# Fitting a helical minibinder to a DUF433 protein

An arginine on a loop of the target, a DUF433 domain-containing protein from Chroococcales, meets the starting binder through a salt bridge, hydrogen bonds and packing. The rest of the site spans several helices and a loop near the target's C-terminus.

Target sequence: MNTEQRLLDKWRTLPPPKQQEVLDFIDSLSAQFTQTQWKYLEKRPHPWRKQLYLKGRRLKAFDLWANMMANEMTPEEVADNWDVPLEAVRESIEYCETHQDLLKQEAEIERRHLEERGITLEPKITPR

Starting binder, 79 residues: LNYSKRQLEIPGAASAADDAREQGLISESEYDRSYSAIRDAYGGKRGVTLSDSILRRLYEAADDQGKIATKRFARRLNQ

Structure prediction before any mutation:
């Protein structure tokens, strides 16, 4: 039995309050690891969003990256526009470029949530 | 990922409404009206309205991207 299955088997034997304690501990370990990897980014608690935010800001690394692309800005222009250090912008770009699978998954969750409420986002389309 | 301005505005406005509801700044009725207004305005309807009081509370509740999106949503409502 692999480690993941062992973890799930053990977790499933616990009563709900203890299951929550395990989840809280995992969150703490994840936050510590994130802090060793990213100087300007941090995890924020969320039911399904796992992507990182700028430390101390209600601002996702994705927000900087996506607005940079949509508005054709340089990293320096992004830093000025959002009042963040240039190094934080560069770290956000690196984060987004190396975590595309996560960002795509979370964008799809968001799209589906909107669809359920009757709001259609246009799919990405190759320019004609 | 390729992103258009529209693909940032719509989720941002919806997120602002979600945040306002979670923070207790708008009622369930106001939340439903906010979502309906987003759907209708970005769905091509003209003359879609939402009160300035609700829009202000969405703006106050929103994260940084949601604030931008809410301002743009508000401008779209007057068309």
């Amino acid at each position: 039995m692999n480690t993941e299955q062992r973890l799930l088997d053990k977790w499933r034997t616990l009563p709900p309050p203890k299951q929550q304690e395990v989840l809280d501990f995992i969150d703490s370990l994840s936050a510590q690891f994130t802090q060793t990897q990213w100087k300007y980014l941090e995890k924020r608690p969320h039911p399904w969003r796992k992507q990182l935010y700028l430390k101390g800001r209600r601002l996702k690394a994705f927000d900087l990256w996506a607005n940079m692309m949509a508005n054709e800005m340089t990293p320096e222009e992004v830093a000025d526009n959002w009042d963040v250090p240039l190094e934080a912008v560069r770290e956000s770009i690196e984060y987004c470029e190396t975590h595309q699978d996560l960002l795509k998954q979370e964008a799809e969750i968001e799209r589906r949530h909107l669809e359920e409420r009757g709001i259609t986002l246009e799919p990405k389309i190759t320019p004609r | 990922l390729n992103y258009s301005k529209r693909q940032l505005e719509i989720p941002g406005a919806a997120s602002a409404a979600d945040d306002a509801r979670e923070q207790g700044l708008i009622s369930e009725s106001e939340y439903d009206r906010s979502y309906s207004a987003i759907r209708d305005a970005y769905g091509g309807k003209r003359g879609v309205t939402l009160s300035d009081s609700i829009l202000r509370r969405l703006y106050e509740a929103a994260d940084d991207q949601g604030k931008i999106a809410t301002k743009r949503f508000a401008r779209r409502l007057n068309q």

All structures here are predictions, and each mutation's effect on binding is computed from the modelled interface rather than measured. Each round makes one mutation in the template, the best design so far, which is replaced only when a variant ranks better.

## The binder's N-terminal end

What happens with asparagine in place of Arg6, in the binder's first helix?

Result: The design ranks worse. Arg6 only grazes the target's Thr120 and Glu122, and asparagine makes no lasting contact, although binder Gln7 now packs against target Leu121. A long, positive side chain may be useful near the acidic Glu122.

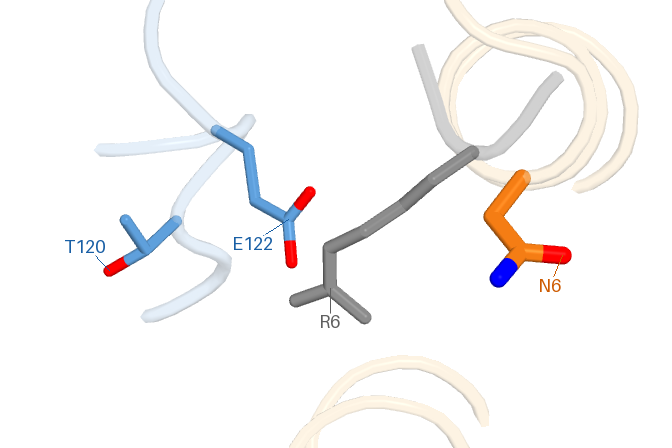
Asparagine (orange) in place of Arg6 (gray), with target Thr120 and Glu122 in blue. Only one of the repeated predictions is pictured each time, with dashes for its possible hydrogen bonds; the discussion ignores those that don't recur across predictions.

How does tyrosine in place of Leu1, at the tip of the binder, fare?

Result: It ranks worse than the template. Leucine rests against target Trp65 and makes a backbone hydrogen bond to Gln100, whereas tyrosine just brushes target Lys104 and Ala107. The larger ring may be hard to accommodate here.

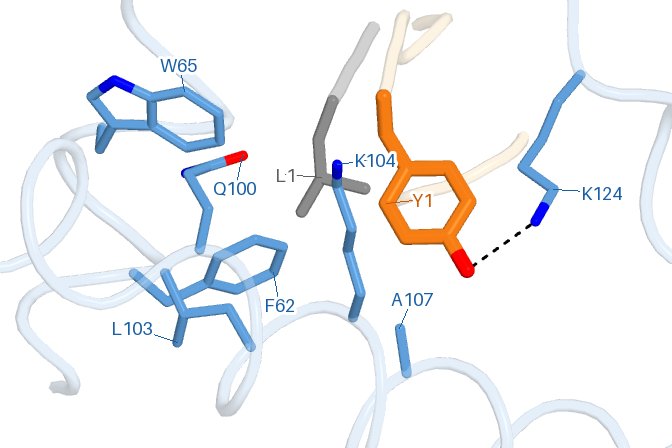
Tyrosine in place of Leu1, with target residues including Trp65, Gln100, Lys104 and Ala107.

## The target's loops and neighbouring helices

What about tyrosine in place of Asp63, in the loop before the binder's fourth helix?

Result: This ranks far worse. The aspartate packs against target Arg58 and forms a salt bridge with Lys60, despite lying near the target's own Asp63. With tyrosine, the binder cannot be placed reliably, suggesting that a small acidic residue suits this basic loop.

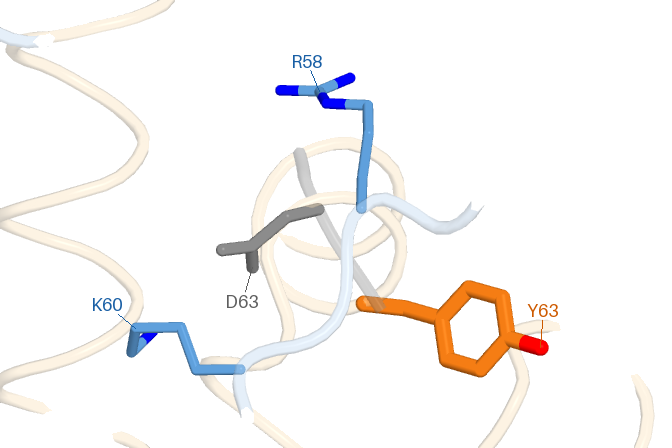
Tyrosine in place of binder Asp63, laid onto the template's pose, with target Arg58 and Lys60.

What does tyrosine in place of Gln7 do in the binder's first helix?

Result: The variant ranks far worse. Glutamine lightly touches target Glu122 and Pro123, while tyrosine packs against Leu121. Elsewhere, binder Tyr31 gains a hydrogen bond to target Arg117, but binder Asp63 loses its salt bridge to Lys60. The ring may gain its local contact by shifting the binder at the expense of that charge pair.

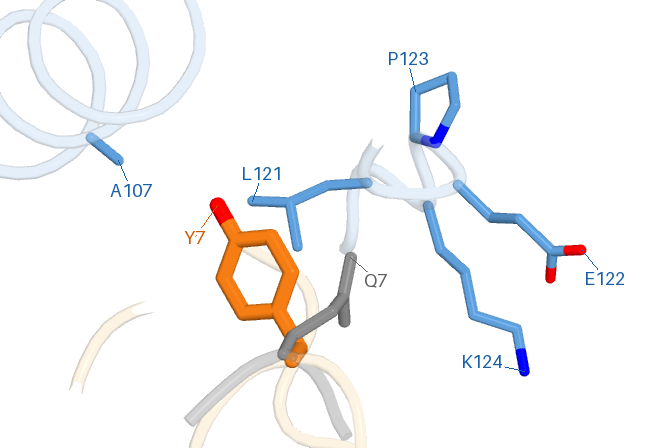
Tyrosine in place of Gln7, with target residues including Leu121, Glu122 and Pro123.

How does the binder's fourth helix take phenylalanine in place of Gln65?

Result: It ranks far worse. Glutamine lies against target Asp63 and hydrogen-bonds to Asn67, while the variant has no dependable predicted arrangement. A purely hydrophobic side chain may be a poor partner for these polar residues.

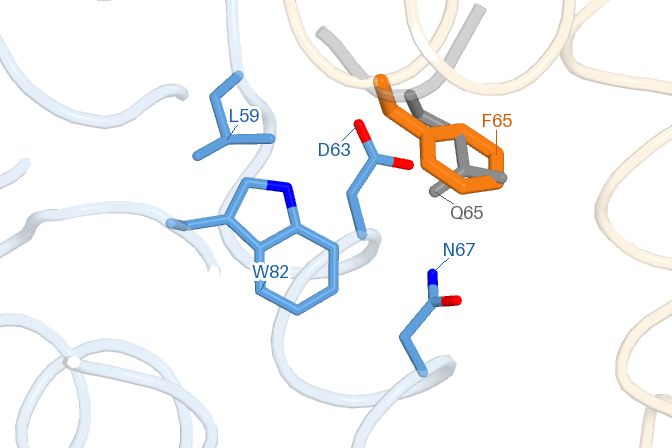
Phenylalanine in place of Gln65, with target Leu59, Asp63, Asn67 and Trp82.

What comes of valine in place of the binder's Leu1?

Result: The ranking is about the same, so the template keeps leucine. Valine gives up the contacts with target Trp65 and Gln100 and finds no steady replacement. Those contacts therefore seem dispensable, which points to bulk as tyrosine's likelier problem at this position.

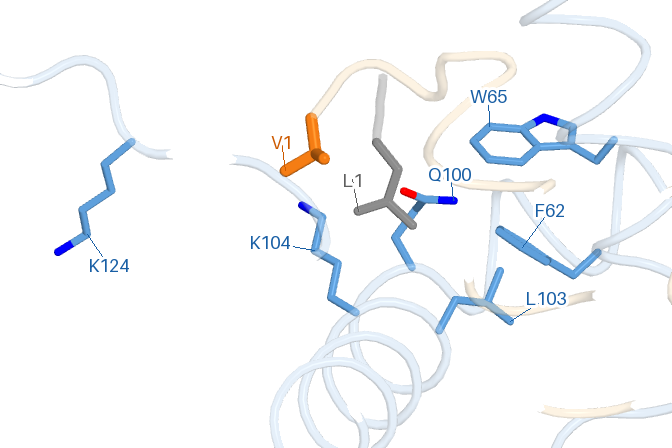
Valine in place of Leu1, with target residues including Phe62, Trp65 and Gln100.

And aspartate in place of Asn2, next along the binder?

Result: The mutation ranks far worse. Asparagine has no consistent partner, and aspartate merely skims target Pro123 and Lys124. Binder Asp64 also stops packing against target Leu59, but these small changes do not explain so large a drop.

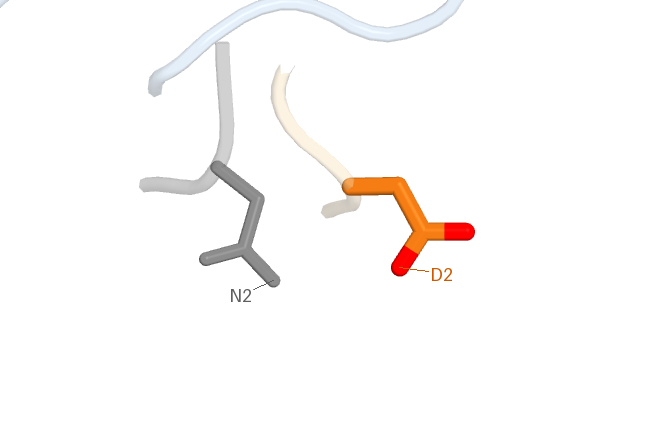
Aspartate in place of Asn2, with the old binder laid onto the new pose and no target residue near enough to draw.

## Around the start of the binder's fourth helix

What is the effect of tyrosine in place of the binder's Gln65?

Result: The design ranks better and becomes the template. Tyrosine loses glutamine's hydrogen bond but packs against target Asp63, Asn67 and Trp82, and binder Leu8 gains contact with target Phe62. Since phenylalanine fares so differently, the hydroxyl appears to matter. It may make the ring tolerable beside polar residues, though no hydrogen bond from it is modelled.

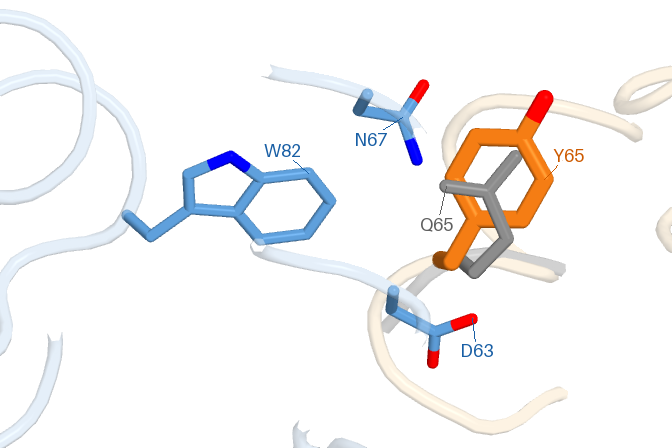
Tyrosine in place of Gln65, with target Asp63, Asn67 and Trp82.

With Tyr65 carried forward, how does glutamate in place of the binder's Asp63 compare?

Result: It ranks far worse. The charge is unchanged, yet the prediction no longer settles on a binding position. Aspartate's fit against target Arg58 and Lys60 seems to depend on length as well as charge.

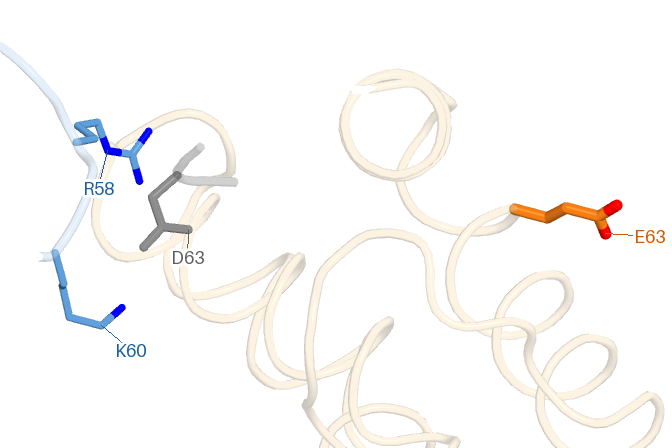
Glutamate in place of binder Asp63, laid onto the template's pose, with target Arg58 and Lys60.

What follows from asparagine in place of Asp64, which begins the binder's fourth helix?

Result: This variant ranks far worse. Aspartate forms a salt bridge with target Arg57, shares a backbone-to-backbone hydrogen bond with Arg58, and packs against Arg58 and Leu59. Asparagine instead makes a backbone hydrogen bond to target Trp82. Binder Ala61 and Ala62 lose their hydrogen bonds to Arg58, and binder Asp63 its bridge to Lys60. New contacts, from binder Asp19 and Glu22 to Arg58 and from binder Asp63 to Arg57, apparently do not compensate. As the two side chains are similar in size, the charge probably keeps this segment aligned.

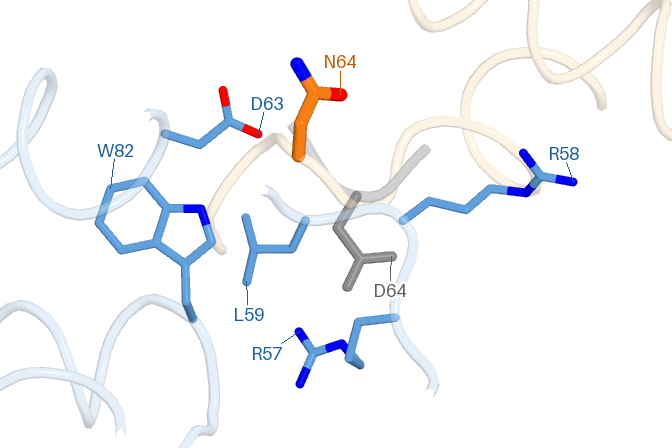
Asparagine in place of Asp64, with target residues including Arg57, Arg58, Leu59 and Trp82.

Where does serine in place of the binder's Asp64 rank?

Result: Far worse than the template. Serine has only a glancing contact with target Trp82, replacing aspartate's hold on Arg57, Arg58 and Leu59. The surrounding contacts rearrange much as with asparagine, although binder Asp63 now forms a salt bridge with Arg57. Polarity alone seems insufficient at position 64.

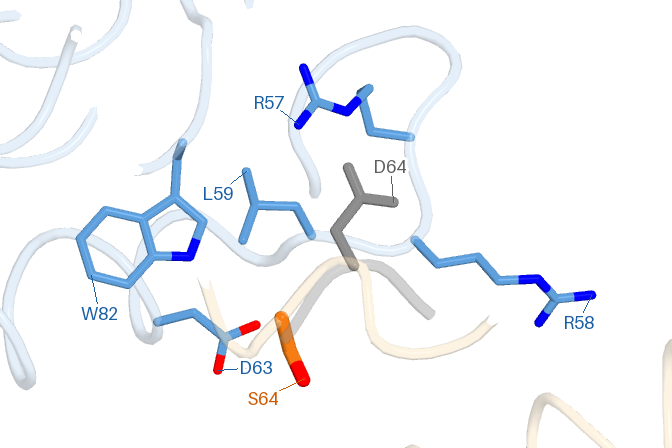
Serine in place of Asp64, with target residues including Arg57, Arg58, Leu59 and Trp82.

What happens with leucine in place of the binder's Tyr65?

Result: Leucine ranks far worse. Tyrosine's packing against target Asp63, Asn67 and Trp82 gives way to an uncertain complex. Leucine and phenylalanine both lack the polar tip of glutamine and tyrosine, which may be what this position needs.

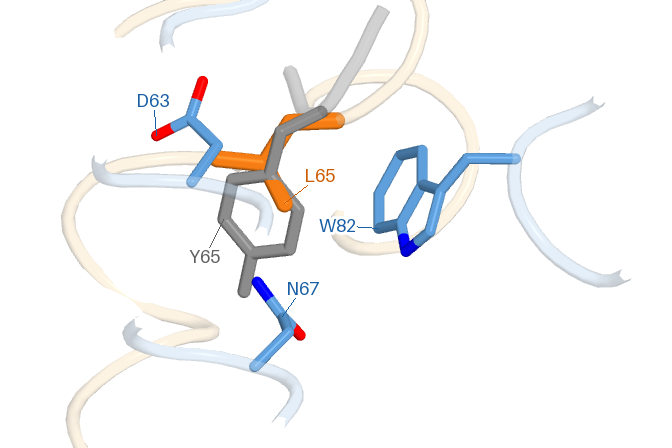
Leucine in place of Tyr65, with target Asp63, Asn67 and Trp82.

How about glutamine in place of Ala61, at the end of the binder's third helix?

Result: The design ranks far worse. Alanine makes a backbone hydrogen bond to target Arg58, and with glutamine the binder's placement becomes unclear. A longer side chain might disturb the turn, but the contacts do not establish a cause.

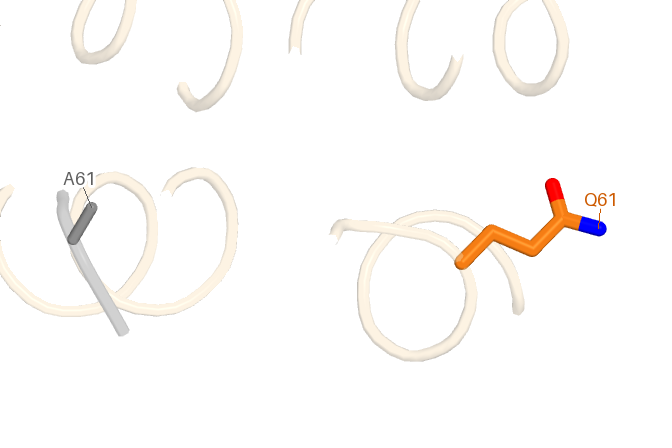
Glutamine in place of Ala61, laid onto the template's pose, with no target residue near enough to draw.

How does the binder's loop respond to proline in place of Asp63?

Result: Proline ranks far worse, and no trustworthy docking emerges. It cannot form aspartate's salt bridge with target Lys60, and it may also strain the backbone beside Arg58. All three replacements point to a need for a short, acidic side chain.

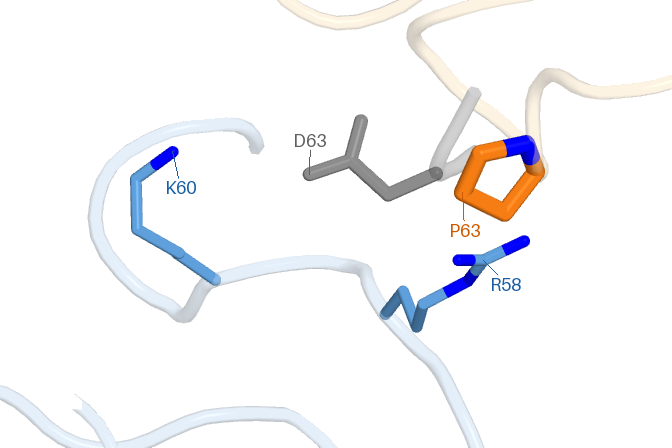
Proline in place of binder Asp63, with target Arg58 and Lys60.

## Along the binder's first and second helices

What does phenylalanine in place of the binder's Lys5 do?

Result: It ranks far worse. Lysine donates a hydrogen bond to target Asn71, which phenylalanine's ring cannot do, and the variant's position on the target is unresolved. Losing that polar contact is a plausible contributor.

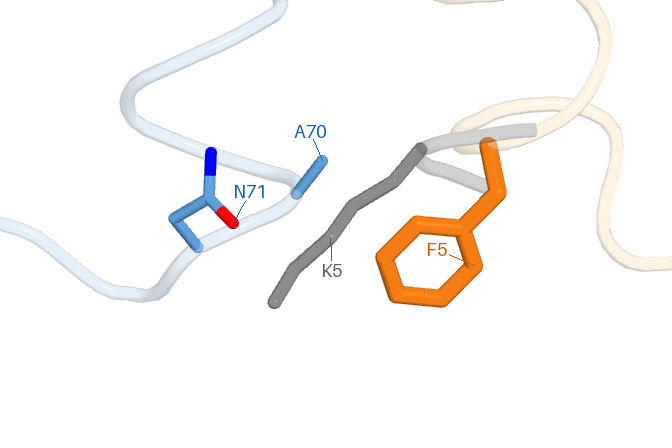
Phenylalanine in place of Lys5, with target Ala70 and Asn71.

What about leucine in place of Pro11, within the binder's first helix?

Result: The variant ranks better and is the new template. Proline touches target Leu114 and Leu121, while leucine touches only Leu121. Binder Leu1 gains packing against target Phe62, Leu103 and Ala107, as binder Gln7 and Leu8 lose theirs against Glu122 and Phe62 respectively. Removing a proline may let the helix form more regularly and reseat the N-terminus.

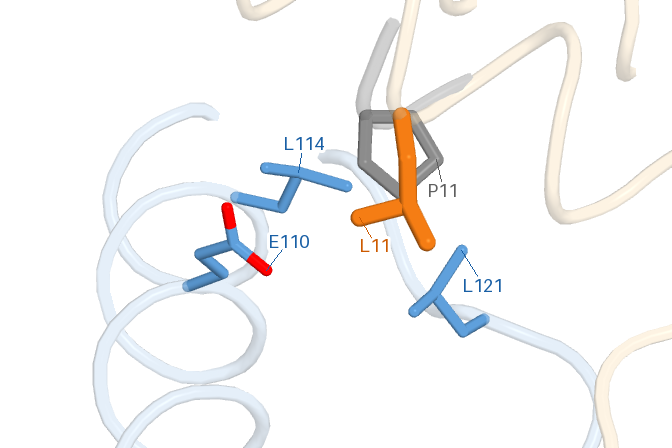
Leucine in place of Pro11, with target Glu110, Leu114 and Leu121.

How does phenylalanine in place of Tyr35 fare in the binder's second helix?

Result: It ranks about level with the template, so tyrosine stays. Both rings pack against target His113, Leu114, Arg117 and Ile119. The hydrogen bond to His113 disappears, while binder Asp18 gains contact with that histidine. Here the ring seems to matter more than the hydroxyl.

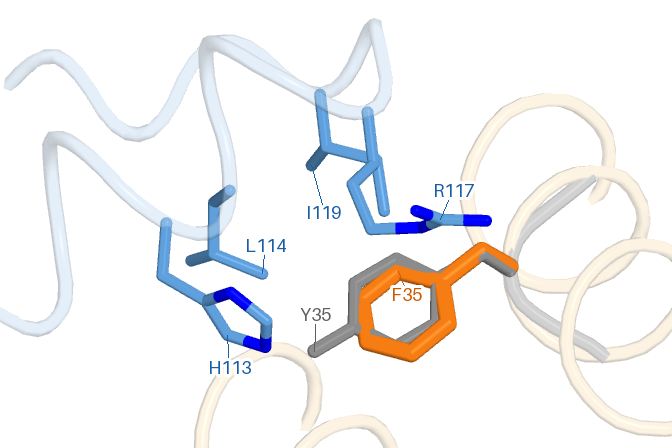
Phenylalanine in place of Tyr35, with target His113, Leu114, Arg117 and Ile119.

## The whole interface

The best design carries tyrosine in place of Gln65 and leucine in place of Pro11. It ranks far better than the start, and its interface is predicted with confidence.

Final binder: LNYSKRQLEILGAASAADDAREQGLISESEYDRSYSAIRDAYGGKRGVTLSDSILRRLYEAADDYGKIATKRFARRLNQ

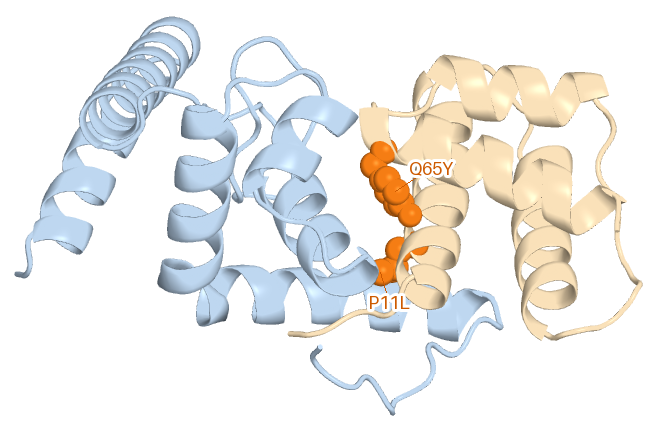
The final complex, with the target pale blue, the binder pale orange and the side chains that differ from the start as orange spheres.

Against the target's basic loop, Arg57 to Lys60, the predictions favor aspartates at binder positions 63 and 64, with alanine at 61 and backbone hydrogen bonds to Arg58. They favor tyrosine at 65, a polar-tipped ring that reaches target Asn67 and Trp82. In the binder's first helix, they prefer leucine to proline at 11 and retain the polar Lys5, Arg6 and Gln7. Binder position 35 accepts tyrosine or phenylalanine, and position 1 accepts leucine or valine, at least in the starting design.

For predicted binding, the changes to avoid are lengthening or removing the acid at 63, neutralizing 64, putting purely hydrophobic side chains at 5 or 65, and introducing tyrosine at 1 or 7, aspartate at 2, asparagine at 6 or glutamine at 61.